# Mutating a nanobody against ThiS

The starting design is a nanobody that rests its three binding loops (CDR1, CDR2 and CDR3) and part of its framework against strands and adjoining loops of ThiS, a thiamine biosynthesis protein from Flavobacteriaceae. All structures and binding outcomes here are computed predictions, not measurements.

Target sequence: MITIQVNDKTQTFLENLTVYQLIGQLNIQTNGIAVAVNNDVISKPNWETRELVDQDNILIIKSTQGG

Starting nanobody: EVQLVESGGGLVQPGRSLTLSCAASGFDPEDKILGWYRQAPGKQRELVAAIPVNGTKFADSVKGRFTISRDNAKNSIYLQMNSLRPEDTALYYCAAQDVLNLSNIYWGQGTQVTVSS

Co-folded model of the target and the binder:
Amino acid sequence: MITIQVNDKTQTFLENLTVYQLIGQLNIQTNGIAVAVNNDVISKPNWETRELVDQDNILIIKSTQGG
Amino acid sequence: EVQLVESGGGLVQPGRSLTLSCAASGFDPEDKILGWYRQAPGKQRELVAAIPVNGTKFADSVKGRFTISRDNAKNSIYLQMNSLRPEDTALYYCAAQDVLNLSNIYWGQGTQVTVSS
């Protein structure tokens, strides 16, 4: 079980997960978002491989606004 | 309700510095992520930096020339812009985004930054 912070809110999961899996479990649309983990920007190609561990701090935010 | 008031924009020469300020009100600080976006003519509005009340921040787009900070007591954020270049010319917007509802973004009116010789 891991406990992480996502946008200043505590989230608990039964097991480790990747950034990609986190976004899916929170039902967040992937288009036009940016992700940082512990002040490290995680580019979209690396979401599937970046594994989150207990006490990680994640920021997910809109990166662009456009049509 | 939610109000965002930007200030500090202007015309500056390349290589100089500016500090943008945004005073925010109408929400609990823990409910919003505050940030700066910019829009140059003919471009999409793009994220420059973002900062929650606590935890990790985002500041990728300008390779360490810009620094975001937040004063939670005043519910204000600041963008320190150093080594300004003509390509930094844009309308800079303060924004507040709900922490878990990314579709809900509140915008200020914007402050113009023009970097020109």
């Amino acid at each position: 079980m891991i406990t992480i912070q996502v946008n200043d809110k505590t989230q608990t999961f039964l097991e480790n997960l990747t950034v990609y899996q986190l976004i899916g479990q929170l039902n967040i649309q992937t288009n036009g978002i940016a992700v940082a983990v512990n002040n490290d920007v995680i580019s979209k190609p690396n979401w599937e491989t970046r594994e989150l561990v207990d006490q990680d701090n994640i920021l997910i935010i809109k990166s662009t606004q456009g049509g | 309700e939610v109000q965002l008031v930007e200030s500090g924009g202007g015309l500056v020469q390349p290589g100089r510095s500016l500090t943008l300020s945004c005073a925010a009100s109408g929400f609990d600080p823990e409910d919003k992520i505050l940030g700066w976006y910019r829009q140059a003519p003919g471009k999409q509005r793009e994220l420059v930096a973002a900062i929650p009340v606590n935890g990790t921040k985002f500041a990728d787009s300008v390779k360490g020339r810009f620094t975001i900070s937040r004063d939670n007591a005043k519910n204000s954020i600041y963008l320190q812009m150093n080594s300004l270049r003509p390509e930094d010319t844009a309308l800079y917007y303060c924004a507040a985004q709900d922490v878990l509802n990314l579709s809900n973004i509140y915008w200020g009116q914007g402050t113009q930054v023009t970097v020109s010789s």

Numbering runs sequentially along each chain, without an antibody scheme. In CDR1, binder Ile33 lies against target Asn7, Leu59 and Ile61. CDR2 hydrogen-bonds to target Asp8, Asn39 and Asn57, while CDR3 covers target Ile60 through Lys62. Framework residues Tyr37, Leu47 and Arg45 bond to the target backbone at Lys62, Ser63 and Gln65, respectively.

## P52V/N54L

How do two aliphatic replacements in CDR2 fare? The variant ranks far lower than the start. Binder Pro52 originally touches target Asp8 and Leu59, and the backbone of binder Asn54 bonds to that aspartate. The variant cannot be placed reliably, leaving the cause open.

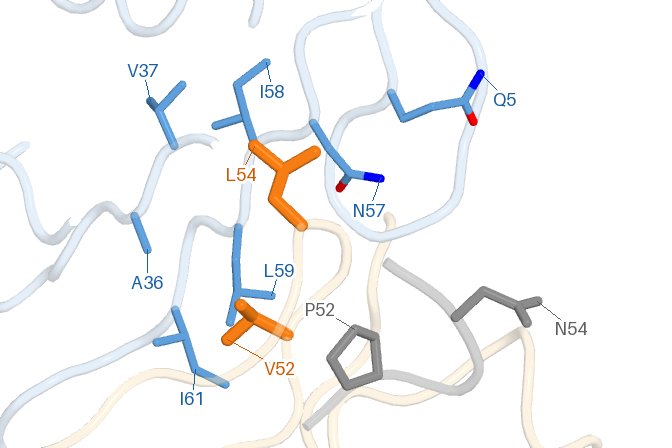
P52V/N54L overlaid on the earlier pose, with old side chains gray, new ones orange and target residues, including Asn57 and Leu59, blue. Here and below, any dashes link polar atoms that lie close in one sampled model; the description keeps to bonds found in a majority of the models.

## T56N/Q97E

What follows from an amide in CDR2 and an acid in CDR3? A large predicted loss. Binder Thr56 hydrogen-bonds to target Asn39, and binder Gln97 to the backbone of target Lys62. Glutamate's side chain cannot ordinarily donate such a bond, but no dependable pose tests that explanation.

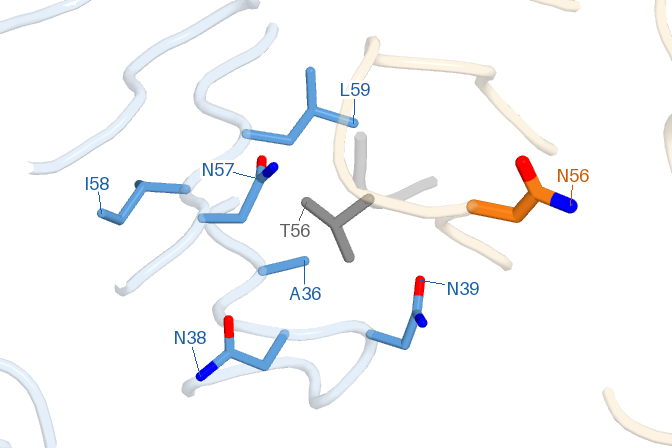
T56N overlaid on the earlier pose near target Asn38, Asn39 and Asn57.

## I33F/L102Y

Do aromatic rings suit CDR1 and CDR3? This pair is expected to reduce affinity sharply. Binder Ile33 nestles against target Leu59 and Ile61, and binder Leu102 against target Ile28 and Ile60. Rings may crowd these spots, though the variant's placement is uncertain.

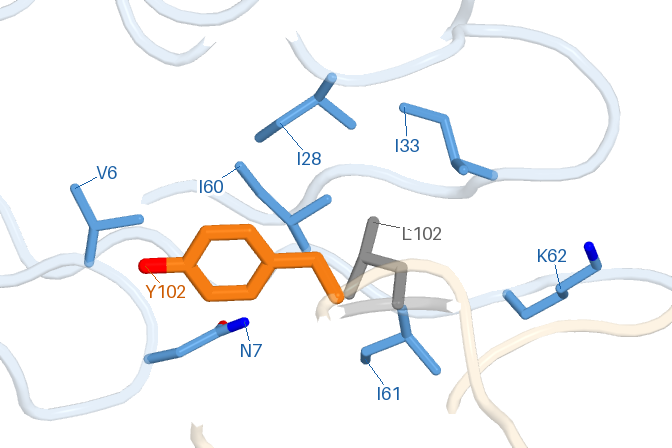
L102Y beside target Ile28, Ile60 and Lys62.

## K57L/S103D

What happens when CDR2 loses a positive charge and CDR3 acquires a negative one? The variant ranks higher and becomes the best design so far. Binder Lys57 offers a backbone bond to target Asn39, whereas leucine meets the hydrophobic target residues Val41 and Leu59. Binder Ser103 has no steady partner, but aspartate forms a salt bridge with target Lys62.

Elsewhere, binder Asp31 pairs with target Lys9, and binder Thr56 gives up several hydrogen bonds. Better nonpolar packing, charge pairing or both may outweigh that cost.

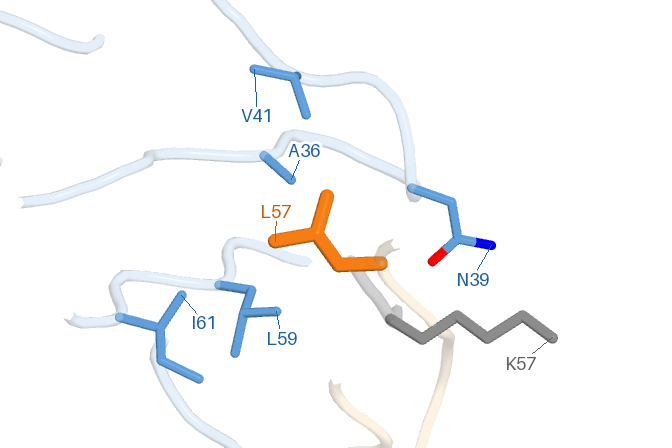
K57L with target Asn39, Val41 and Leu59.

## V53P/T56K/I105D

With K57L/S103D carried forward, what do a proline and two new charges do? They are predicted to weaken binding greatly. In CDR2, Pro53 lacks the amide hydrogen for the backbone bond to target Asp8, and Lys56 only grazes target Asn39. In CDR3, Asp105 pairs with target Lys62, but binder Asp103 loses that partner, so the salt bridge merely moves.

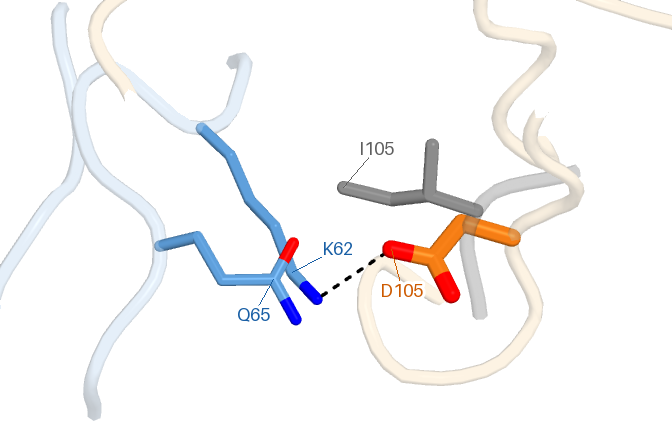
I105D beside target Lys62 and Gln65.

## I33V/V53G/I105L

How does trimming two side chains and reshaping a third turn out? The result is a much poorer predicted binder. The replaced residues, one per loop, touch target Ile61, Asp8 and Lys62, among others. Without a trustworthy pose, blame cannot be assigned.

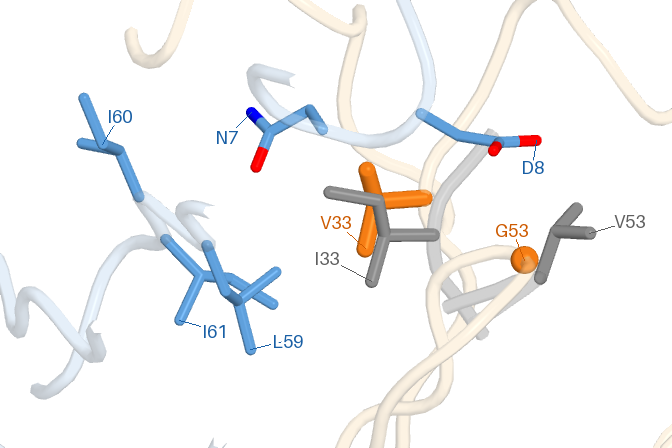
I33V/V53G near target Asn7, Asp8 and Ile61.

## I33V/G55M

What if CDR1 gets slimmer while CDR2 gets bulkier? The variant ranks far lower. Binder Val33 no longer reaches target Ile61. Methionine adds contact with target Asn57 and Leu59, but binder Asn54 loses its bond to target Asn57, and binder Leu57 leaves target Val41. Replacing glycine may distort the loop.

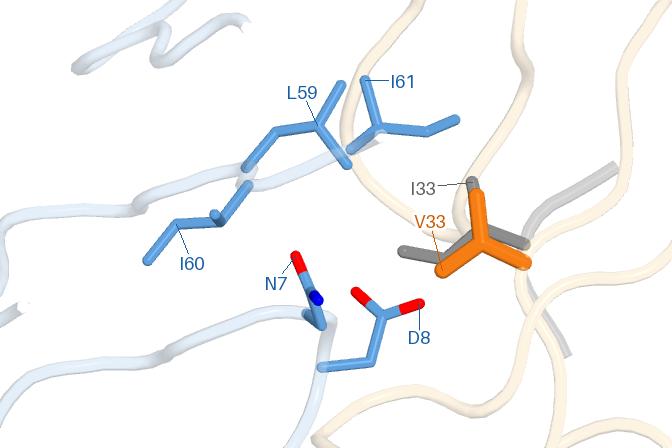
I33V facing target Asn7, Leu59 and Ile61.

## V53G/I105D

What comes of glycine in CDR2 with aspartate in CDR3? The predicted loss is large. Binder Gly53 keeps the backbone bond to target Asp8 but loses valine's packing. Binder Asp105 only brushes target Lys62, and binder Gln97 loses contacts with target Ile60 and Ile61, suggesting a loosened CDR3.

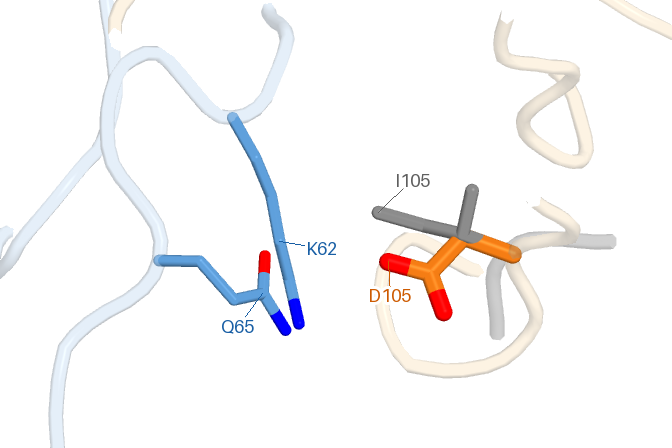
I105D with target Lys62 and Gln65.

## V53H/I105W

Do larger residues suit the same two positions? These are expected to reduce affinity substantially. Binder His53 keeps both contacts with target Asp8, while binder Trp105 touches target Gln65 as well as Lys62. The contacts do not explain the drop.

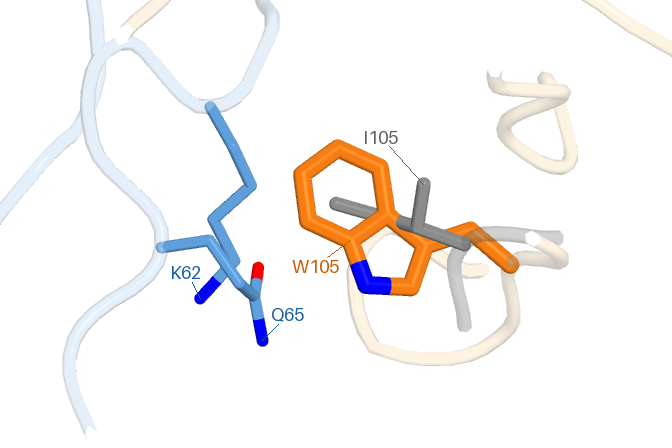
I105W alongside target Lys62 and Gln65.

## D31G/I105T

What is the effect of smaller residues in CDR1 and CDR3? Binding is predicted to weaken markedly. Binder Gly31 cannot form the salt bridge to target Lys9, and binder Thr105 loses isoleucine's hold on target Lys62. Either loss could matter.

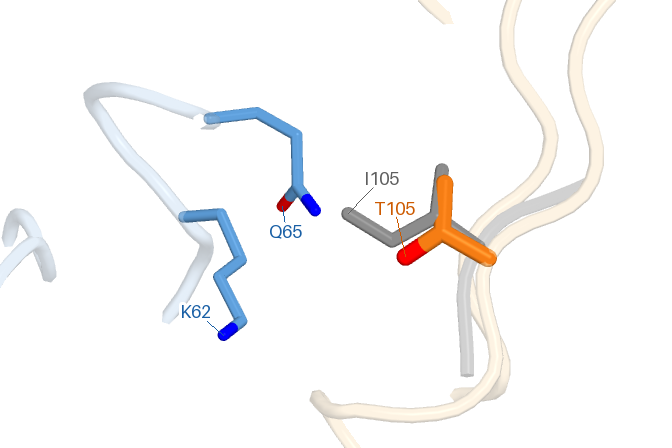
I105T near target Lys62 and Gln65.

## I33V/V53S/I105E

How does a shorter CDR1 side chain combine with two polar replacements? This variant ranks far lower. The original residues provide packing against target Asn7, Asp8, Leu59, Ile61 and Lys62, but no reliable pose shows what survives.

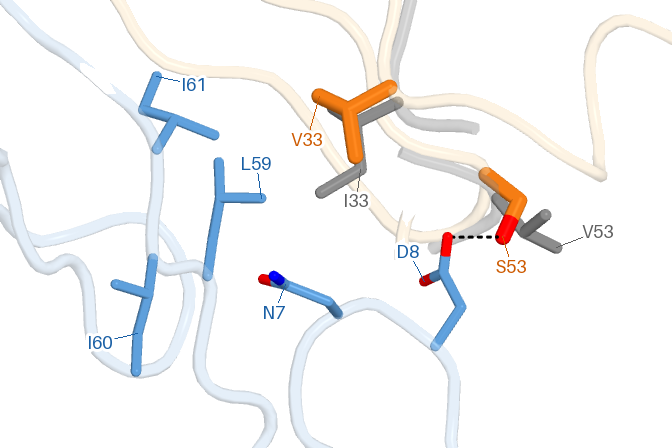
I33V/V53S beside target Asn7, Asp8 and Leu59.

## E30D/N54L/T56Q

What do a shorter CDR1 acid and two CDR2 mutations bring? The ranking is essentially unchanged, and they are not kept. Binder position 30 stays peripheral. Binder Leu54 and Gln56 retain backbone bonds to target Asn57 and Asn39, and Leu54 adds one to target Asp8. Bonding through the backbone may explain the tolerance here.

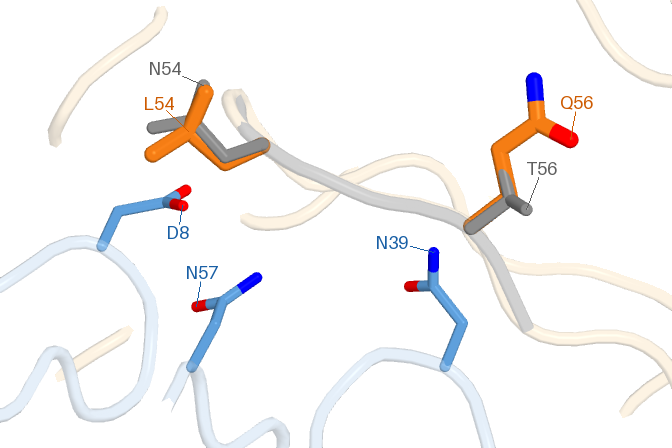
N54L/T56Q with target Asp8, Asn39 and Asn57.

## I33V/P52V/N54Y

How do two valines and a tyrosine fare across CDR1 and CDR2? They give a predicted gain and are carried forward. Binder Val52 touches target Asp8 as well as Leu59. Binder Tyr54 leans on target Asn57, its backbone bond switching to target Asp8. Binder Val33 keeps only target Asn7, but binder Ala50 now meets target Leu59 and Ile61.

CDR2 may be settling more closely. I33V and P52V both appear in earlier losses, so a combination's result need not apply to each mutation.

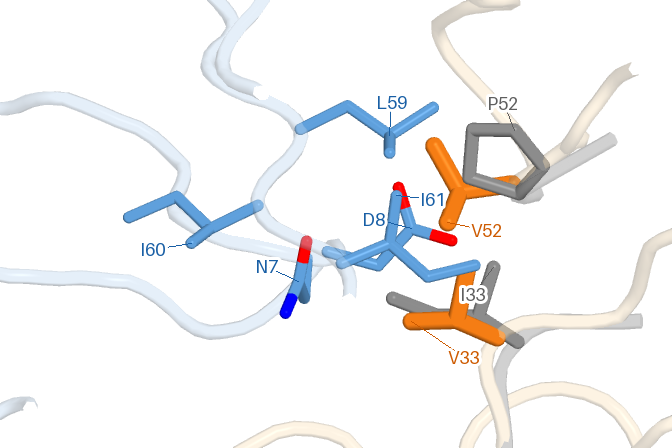
I33V/P52V near target Asn7, Asp8 and Leu59.

## V53S/Y54T/V99L

What about two small hydroxyl residues in CDR2 and a longer CDR3 side chain? They are expected to enhance affinity, making this the best design so far. Binder Ser53 and Thr54 keep their backbone bonds to target Asp8, and each adds a side-chain bond, as suits a carboxylate. Binder Leu99 preserves valine's contacts with target Asn7 and Lys9. The new bonds plausibly offset the loss of binder Asp31's salt bridge, though no mutation is tested alone.

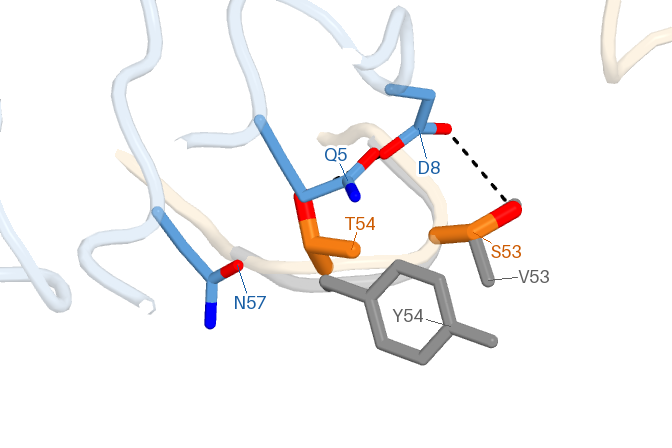
V53S/Y54T with target Gln5, Asp8 and Asn57.

## K32Y/V52L/I105E

How does this design take one mutation in each loop? It becomes a far poorer predicted binder, with no credible pose. Binder Lys32 has no steady contact to lose, so suspicion falls on binder Val52, against target Asp8 and Leu59, and binder Ile105, against target Lys62 and Gln65.

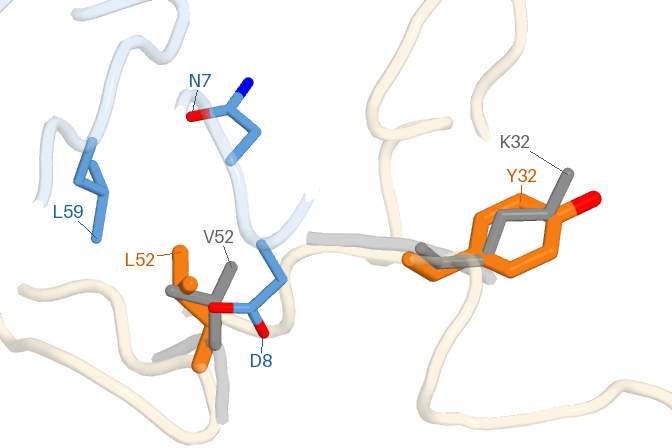
K32Y/V52L near target Asn7, Asp8 and Leu59.

## A50F/I51W/G55I

What does extra bulk throughout CDR2 do? It brings a steep predicted loss. Binder Ala50 already touches target Leu59 and Ile61, while binder Ile51 and Gly55 skim the surface. Crowding or a misshapen loop is plausible, but the new pose is unresolved.

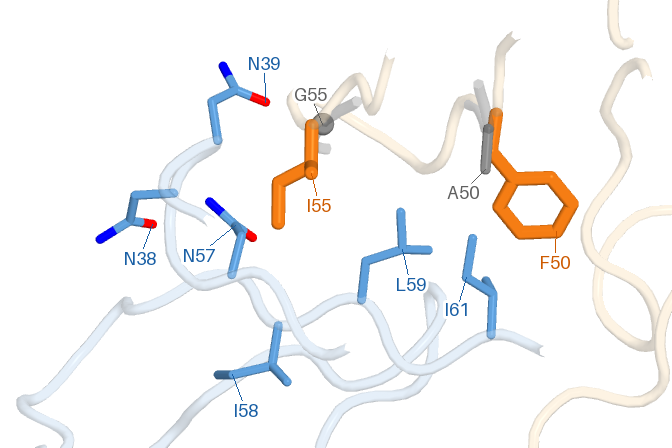
A50F/G55I beside target Asn39, Leu59 and Ile61.

## T54S/G55P/L102I

How do two conservative swaps and a CDR2 proline perform? The variant ranks much lower. Binder Ser54 bonds to target Asn57 but loses both bonds to target Asp8, perhaps because proline reshapes the loop. In CDR3, Ile102 keeps target Ile28 and gains Lys62, but leaves target Ile33, Ile60 and Ile61.

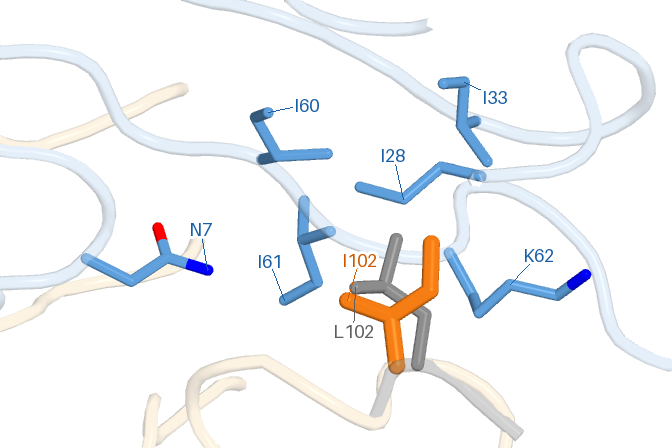
L102I among target Ile28, Ile33, Ile60 and Lys62.

## The final design and what ThiS wants

The best design overall carries I33V/P52V/V53S/N54T/K57L/V99L/S103D. It ranks far higher than the start, and its interface is predicted with confidence.

Final sequence: EVQLVESGGGLVQPGRSLTLSCAASGFDPEDKVLGWYRQAPGKQRELVAAIVSTGTLFADSVKGRFTISRDNAKNSIYLQMNSLRPEDTALYYCAAQDLLNLDNIYWGQGTQVTVSS

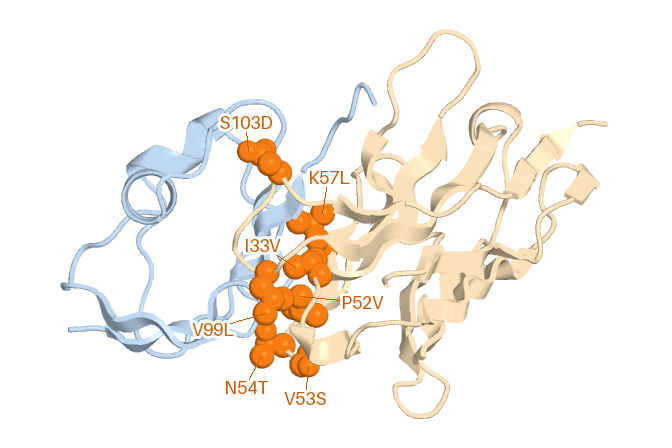
The final complex, with ThiS pale blue, the nanobody pale orange and side chains that differ from the start as orange spheres.

The predictions favor aliphatic cover for the target's hydrophobic strands. Binder Val33, Ala50 and Val52 gather around target Leu59 and Ile61, binder Leu57 reaches target Ala34 and Val41, and binder Leu102 fits among the target's isoleucines.

Around that core, they favor matched polar groups: small hydroxyl residues at binder positions 53 and 54 for target Asp8, and an acid at binder position 103 for target Lys62. Binder Tyr37, Arg45, Leu47 and Gln97 hold the target backbone with hydrogen bonds.

They disfavor replacing binder Gly55 or Ile105, since every variant doing so ranks far lower, as do those with aromatic rings at binder positions 33, 50 or 102. Because all these mutations come in combinations, the preferences at individual positions remain inferences.